The target is a thioredoxin family protein from Pseudoramibacter alactolyticus.

Target sequence: MGSLGRQLKRRQRQMGEKIDRPRPRLGTDRLVIKVVGERKDECREMVANARRAVAIAGLDAEVRCVAGRGQGAAHRIFQTPGMLIDGRRIVMGRTLSMDAMLKTLKALGYTDEK

Starting minibinder sequence: SRIDRLADELARLKARRDAVGFFRVFVEFMRAIDRVPVSDAQMARVGEIVGSDLRRLLQEMAADDPAARAKIERLARAFRSNPDGASVYLFNLQ

A model of the two together, with the target as the first chain:
Amino acid sequence: MGSLGRQLKRRQRQMGEKIDRPRPRLGTDRLVIKVVGERKDECREMVANARRAVAIAGLDAEVRCVAGRGQGAAHRIFQTPGMLIDGRRIVMGRTLSMDAMLKTLKALGYTDEK
Amino acid sequence: SRIDRLADELARLKARRDAVGFFRVFVEFMRAIDRVPVSDAQMARVGEIVGSDLRRLLQEMAADDPAARAKIERLARAFRSNPDGASVYLFNLQ
């Protein structure tokens, strides 16, 4: 088991969230993935990667671009582009590949893969 | 308040061009905002101090000090690996 997997589990425990299974979301309360940047084009690749990963994982999730001056700090992101999953800060200052996003979703318990 | 004190320290360290000190206090600030209430005004203030690109700010502050730049990169790597939850950085230590 790689050290990255242990790091993710430690971070989840410190944030008070268990990895067992994400809580079900009902009605219009969908999982929201926010990609944050100063300008919309800064977010483009990460939004595309996130939408592709969500589709592959079979998740009912909304991928939203939040762009504008000051939007980083307002979302507690201090290096753009940044990403939050369900309000949780995942990365800042990097664009994640589709494969990295799938691994992230799996590590956080949003996938039903065994 | 603790958030205001940390913001005061960030502003002072920026003015002194102390990049290593700034980064250490910034890490403390990131941990603090996960544990105590922070107002929109407090976040906006720190946003003005840091700007949109923390890495670029630190590089500018340490422009004449390669040793400081190297130390910041080591500290950033340790911060990204720390399980205390300021952020999750999953795959690369770039």

All structures and changes in binding described here are computed predictions, and none has been measured.

Trial 1 introduces I33T, N82Q and F91L into the starting design, which is the initial reference. Binder I33, in helix 2, packs against target R76, while loop residues N82 and F91 have no stable contact. The combination is predicted to be harmless, and the reference is kept. T33 only grazes target R76 and R89, and the other two positions stay unengaged. The binder shifts, bringing its F26 against target M92 and its D34 into a salt bridge with target R76, which may offset the lost packing.

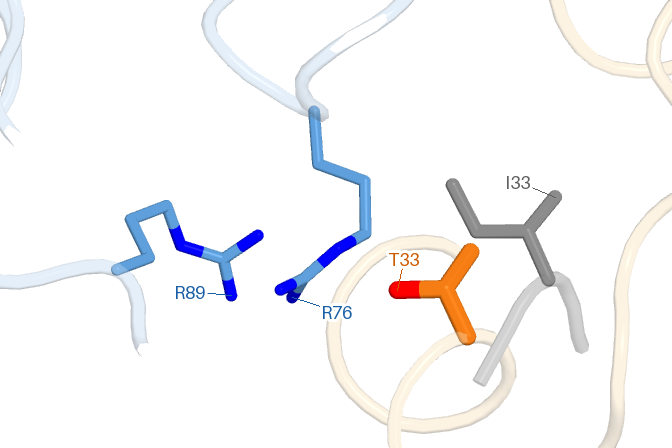
I33T beside target R76 and R89, with the old side chain in gray, the new one in orange and target residues in blue. Dashes in these pictures mark polar contacts in a single prediction; only those that persist from model to model count as bonds in the text.

Trial 2 combines D84K, V88E and Q94K in the binder's C-terminal loop. Of the original residues, only V88 reaches the target, brushing R89, I90 and V91. The variant scores level with the reference and is not retained. Although the pose moves, none of the new side chains finds a steady partner, which probably explains why the changes in charge matter so little.

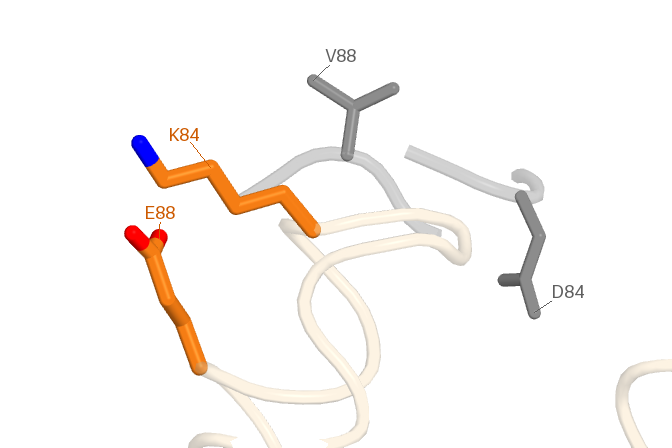
V88E and D84K, with the old binder laid onto the new pose and no target residue close enough to draw.

Trial 3 makes the single mutation L90A, at a binder loop residue with no persistent target contact. It is expected to enhance affinity, and the variant becomes the reference. A90 packs against target V91 and R94, while binder F26 gains target M92 and binder S87 settles against target R89. The small methyl group plausibly lets the loop lie closer to this target strand than leucine allows.

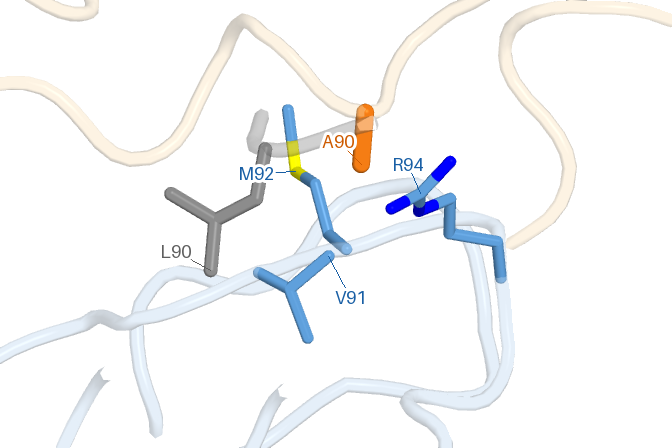
L90A with target V91, M92 and R94, the old binder laid onto the new pose.

In trial 4, the same loop receives G85M, Y89S and N92D. Binder Y89 lightly touches target I90 and R94, whereas G85 and N92 hold no steady contact. Predicted binding is essentially unchanged, so the reference stands. M85 remains unengaged, S89 skims target Q7, and D92 skims target R94. The aspartate could in principle pair with that arginine, but no salt bridge forms.

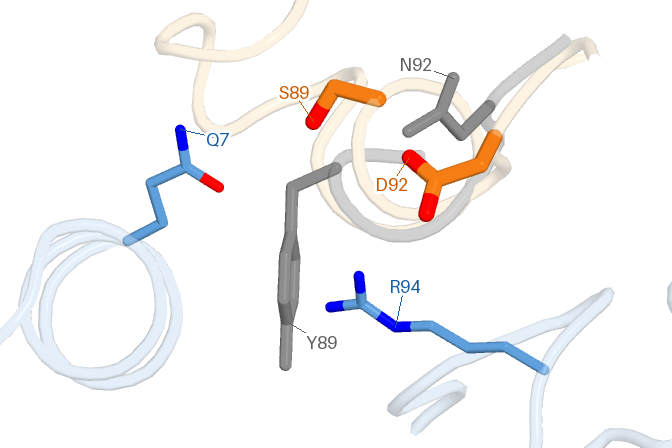
Y89S and N92D with target Q7 and R94, the old binder laid onto the new pose.

Trial 5 tests D34Y, S52T and L54F. Binder D34 forms a salt bridge with target R89. S52 packs against and hydrogen-bonds to target E38, and pairs backbone to backbone with target T80. L54, in helix 4, makes backbone hydrogen bonds with target F78 and Q79. The variant scores far below the reference and is discarded. Y34 offers R89 only a neutral hydrogen bond, T52 loses E38, and F54 gains packing on F78 but loses Q79. In the shifted pose, binder D53 and R55 also release Q79, and binder M30 leaves R89. The added aromatic packing seems a poor exchange for these polar interactions, though no single mutation can be blamed.

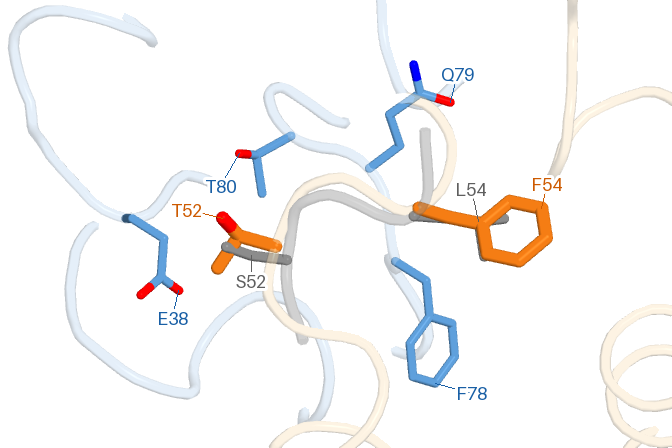
S52T and L54F with target E38, F78, Q79 and T80.

Trial 6 places V88R at a binder loop position that has no stable contact in the reference. The mutation is predicted to impair binding and is not kept. R88 barely reaches target I90 and V91, and the pose shifts, separating binder F26, S52 and D53 from target M92, T80 and Q79, respectively. A long cationic side chain may be hard to accommodate near target R89 and R94, whereas glutamate here was tolerated in trial 2.

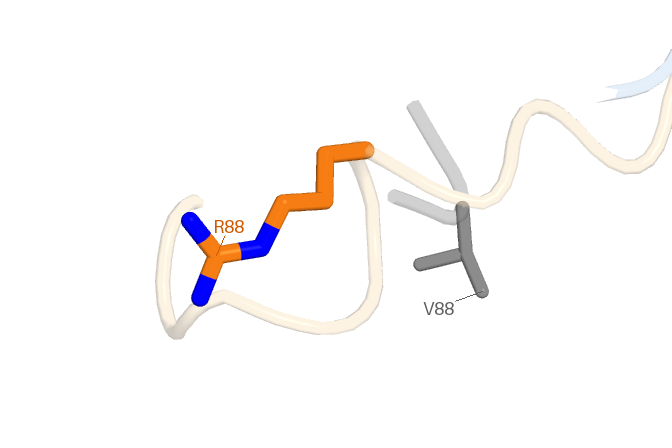
V88R, with no target residue close enough to draw.

Trial 7 examines Y89S alone, replacing a binder tyrosine that brushes target I90 and R94. The variant is inferior by the score, and the reference is unchanged. S89 retains a glancing contact with R94, and binder N92 gains a backbone hydrogen bond to target Q79, but the contacts of binder F26, S52 and D53 lost in trial 6 disappear again. The effect appears indirect and dependent on neighboring residues, since the same mutation was part of a neutral combination in trial 4.

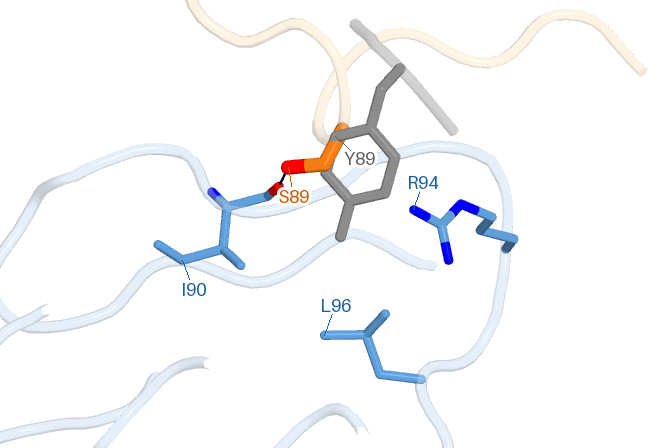
Y89S with target I90, R94 and L96.

Trial 8 introduces S87Q, where the binder's serine both hydrogen-bonds to and packs against target R89. No appreciable change in affinity is expected, and the mutation is not carried forward. The pose adjusts, leaving Q87 in only faint contact with target R89 and I90. The serine's interactions therefore appear dispensable.

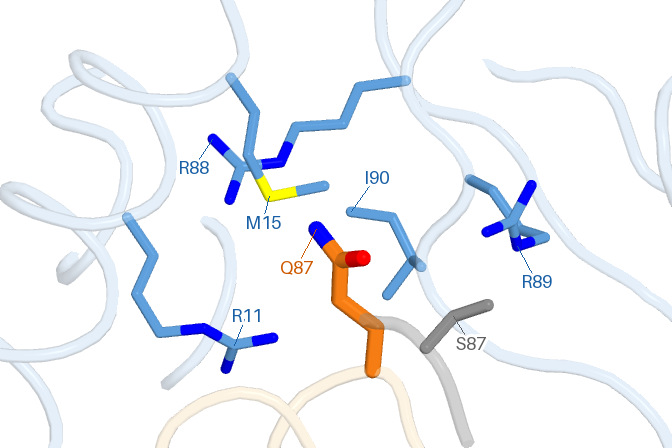
S87Q with target R11, M15, R88, R89 and I90, the old binder laid onto the new pose.

Trial 9 brings together D34M, D53V and S87Y. Binder D34 and S87 both engage target R89, and binder D53 hydrogen-bonds to target Q79. The set is predicted to be very harmful and is rejected. No reliable bound structure is obtained, so new contacts cannot be assigned. Removing two carboxylates that serve polar partners on an arginine-rich surface is a plausible cause, although the bulky tyrosine may contribute.

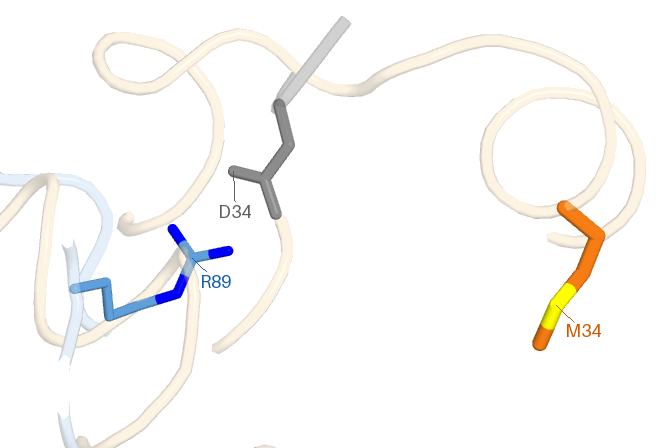
D34M with target R89, the variant laid onto the earlier design's pose.

Trial 10 consists of M43W, V50W and F91H. In the binder's helix 3, M43 packs against target R76 and F78, and V50 also lies against F78. Binder F91 grazes target Q79 and M92. These mutations are expected to reduce affinity sharply and are dropped. The complex cannot be modelled with confidence. Target F78 is already surrounded by binder F26, F29, M30, M43, V46 and V50, so two tryptophans may overfill the pocket that receives it.

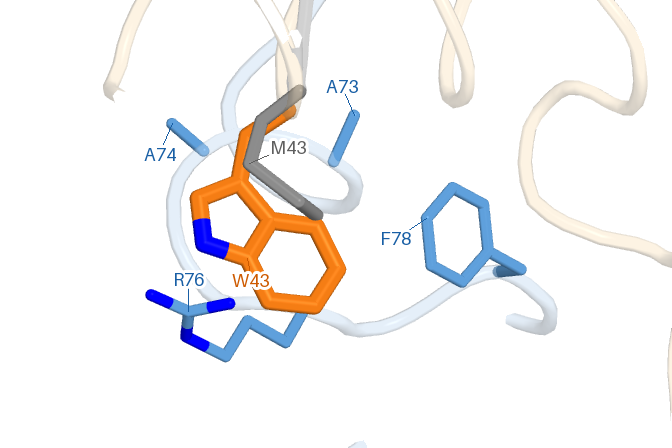
M43W with target A73, A74, R76 and F78, the variant laid onto the earlier design's pose.

In trial 11, the mutations are D34N, L54M and S87A. Binder D34 and S87 contact target R89, and the backbone of binder L54 bonds to target F78 and Q79. The variant scores below the reference, which is retained. M54 preserves the backbone bonds, A87 still packs against R89 without a hydrogen bond, and a shift in pose brings binder Y89 onto Q79. N34, however, hardly touches R89. Because the hydrogen bond from position 87 was expendable in trial 8, the lost salt bridge is the likelier cause, though it is not tested alone.

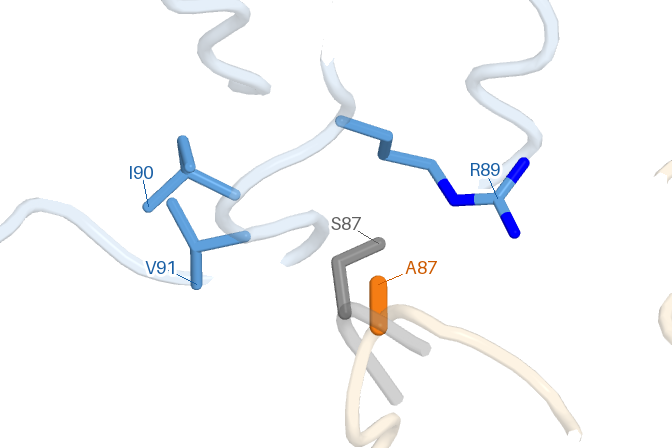
S87A with target R89, I90 and V91.

Trial 12 applies M43G, removing the binder side chain that rests against target R76 and F78. This single mutation is predicted to impair binding severely and is not adopted. No dependable pose emerges. Glycine leaves a hydrophobic gap and also favors helices less than methionine does, so both the contact surface and binder helix 3 may suffer.

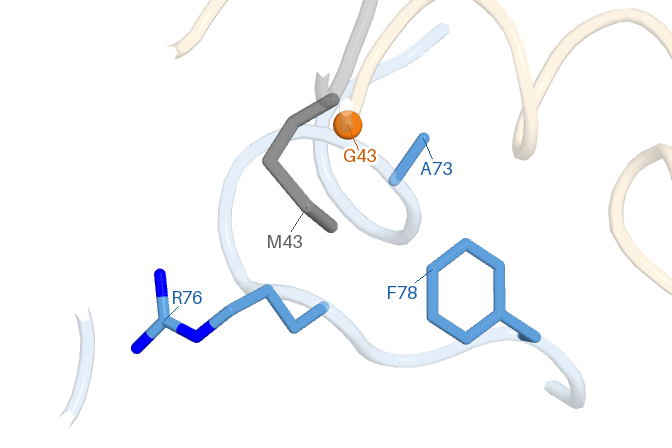
M43G with target A73, R76 and F78.

Trial 13 combines I33L, G47S and D53N. Binder I33 packs against target R76, G47 in helix 3 just touches target A73 and F78, and D53 hydrogen-bonds to target Q79. By the score, the variant is far inferior, and the reference stays. L33 leaves R76 and only brushes target R89. S47 packs against A73 and hydrogen-bonds to its backbone, while N53 keeps Q79 and adds a backbone pairing with F78. These contacts do not explain so large a decline, especially as losing the R76 packing was tolerated in trial 1.

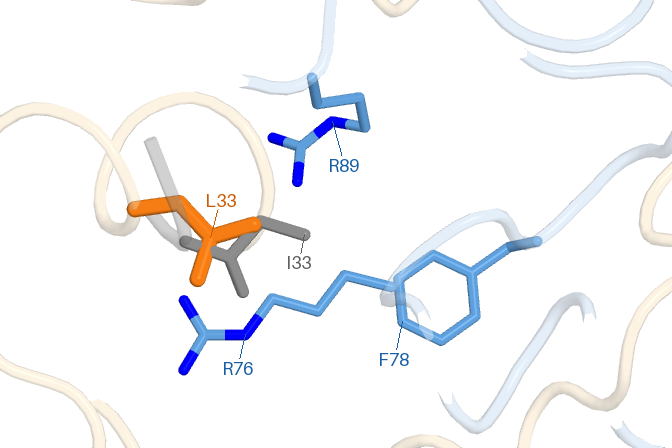
I33L with target R76, F78 and R89.

Trial 14 tests F29Q, G47L and S87T. Binder F29 lies against target F78, G47 sits close to target A73 and F78, and S87 engages target R89. A large loss of affinity is expected, so none of the three is kept. The variant yields no trustworthy placement on the target. Glutamine puts a polar group into the hydrophobic lining around F78, and leucine may not fit where glycine sat. Both substitutions of G47 occur in strongly unfavorable sets, which suggests limited room there without establishing it.

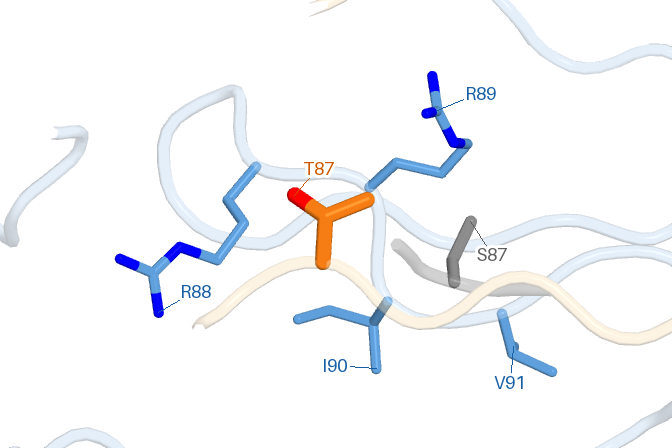
S87T with target R88, R89, I90 and V91, the variant laid onto the earlier design's pose.

Trial 15 introduces V38L, S52N and F91M, all in binder loops. V38 grazes target R76, S52 contacts target E38 and the backbone of T80, and F91 grazes target Q79 and M92. The combination is predicted to be strongly harmful and is set aside. L38 and M91 make no steady contact, and N52 keeps the hydrogen bonds but no longer packs against E38. As the pose moves, binder D53 gains a backbone pairing with target F78, while binder M43 comes away from it. Together with trial 5, this hints that position 52 suits a small side chain, although neither trial isolates it.

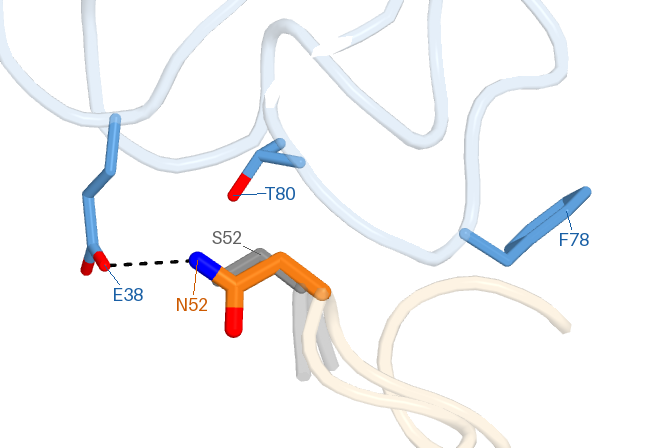
S52N with target E38, F78 and T80.

Trial 16 makes the mutation F26M in binder helix 2, where the phenylalanine packs against target F78 and M92. The variant scores below the reference and is not retained. M26 keeps F78 but loses M92, and the binder repositions. Its M30 gains a backbone hydrogen bond with target R89, D34 a salt bridge with target R76, and L54 packing on F78. Meanwhile, binder V46, S52 and D53 lose target F78, T80 and Q79, respectively. A rigid aromatic ring probably shapes the pocket better than flexible methionine does.

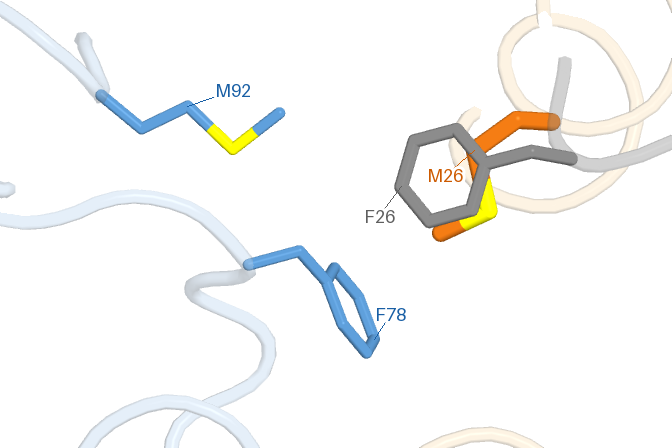
F26M with target F78 and M92.

Trial 17 adds a hydroxyl group through F91Y, at a binder residue in light contact with target Q79 and M92. The mutation is predicted to be harmless but brings no gain, so the reference stands. Y91 packs against target V91 and R94 and hydrogen-bonds to R94. Binder S52 gains a further backbone interaction with target T80, while binder S87 stops packing against target R89. New contacts at this flexible edge may simply be traded for existing ones.

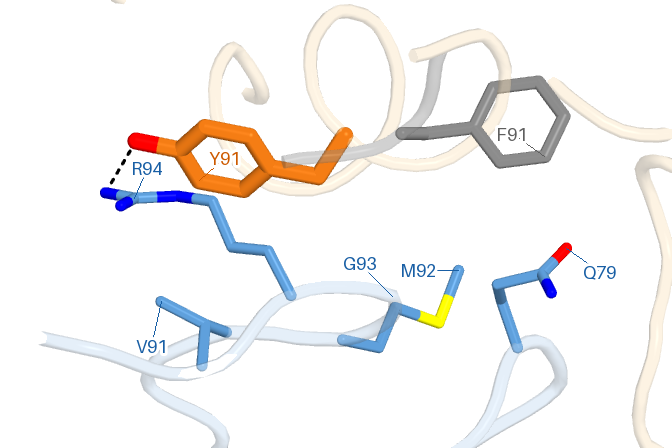
F91Y with target Q79, V91, M92, G93 and R94.

Trial 18 combines M43L, A86P and Y89S. Binder M43 packs against target R76 and F78, A86 brushes target R89, and Y89 brushes target I90 and R94. The set is predicted to improve binding, and all three mutations enter the reference. In the shifted pose, L43 packs only against R76, P86 has no stable contact, S89 grazes I90, and binder S87 no longer packs against R89. The contacts do not account for the gain. Leucine may stabilize helix 3 while preserving hydrophobic bulk, and proline may stiffen the loop, but neither is tested separately. Y89S was unfavorable alone, so its effect seems to depend on context.

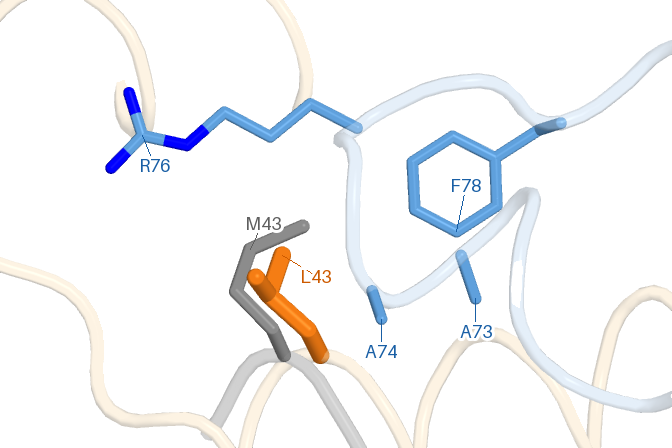
M43L with target A73, A74, R76 and F78.

Trial 19 tests R69Q, G85M and N92D. Binder R69, in helix 5, and G85 have no steady target contact, while binder N92 now makes a backbone hydrogen bond to target Q79. The variant scores about the same as the reference and is not adopted. The pose shifts and none of the new residues holds a contact, suggesting that the bond from N92 contributes little.

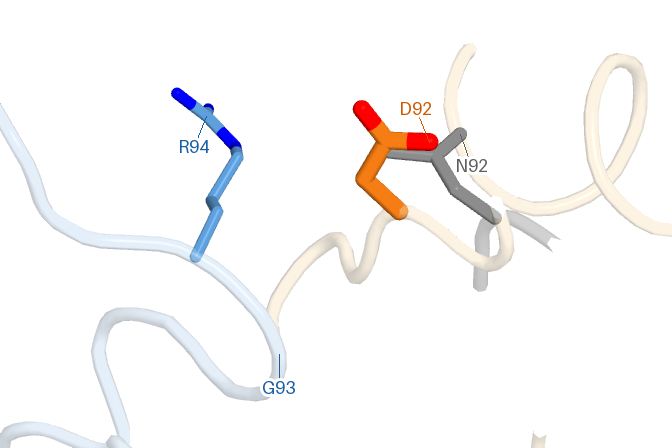
N92D with target G93 and R94, the old binder laid onto the new pose.

The best design overall is the reference established in trial 18, carrying M43L, A86P, Y89S and L90A. It scores far above the starting design, and its interface is predicted with confidence.

Final sequence: SRIDRLADELARLKARRDAVGFFRVFVEFMRAIDRVPVSDAQLARVGEIVGSDLRRLLQEMAADDPAARAKIERLARAFRSNPDGPSVSAFNLQ

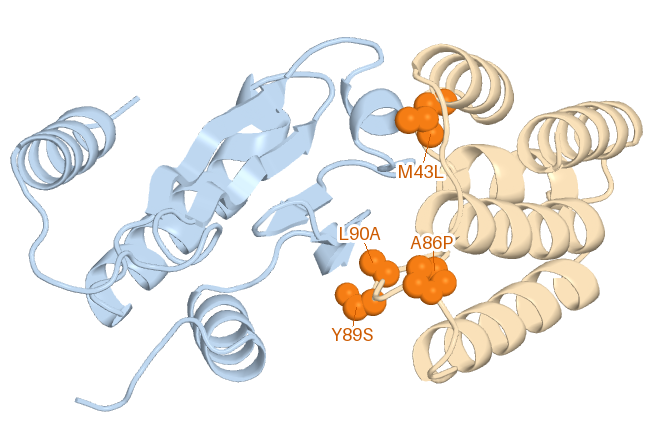
The final complex, with the target in pale blue, the binder in pale orange and side chains that differ from the start as orange spheres.

For this target, the predictions favor a closely fitted hydrophobic pocket around target F78. Binder F26, F29, M30, V46 and V50 line it, with phenylalanine preferred over methionine at position 26. Beside it, binder I33 and L43 pack against target R76. Position 43 appears to need a medium-sized hydrophobic side chain: glycine alone is highly unfavorable, as is a combination placing tryptophan at 43 and 50.

Around the pocket, the favored design keeps an acidic residue at binder position 34 to pair with target R89, and backbone hydrogen bonds from binder L54 and R55 to target F78 and Q79. Every set replacing binder D34, G47, S52 or D53 scores below its reference, so these residues are best preserved, although the evidence comes only from combinations.

The binder's C-terminal loop, where F91 finally rests against target M92 and N92 bonds to target Q79, is more tolerant. Here the predictions favor alanine at position 90, and P86 and S89 in combination with L43. They disfavor arginine at position 88 and, elsewhere, changes that hollow out, crowd or add polarity to the surroundings of target F78.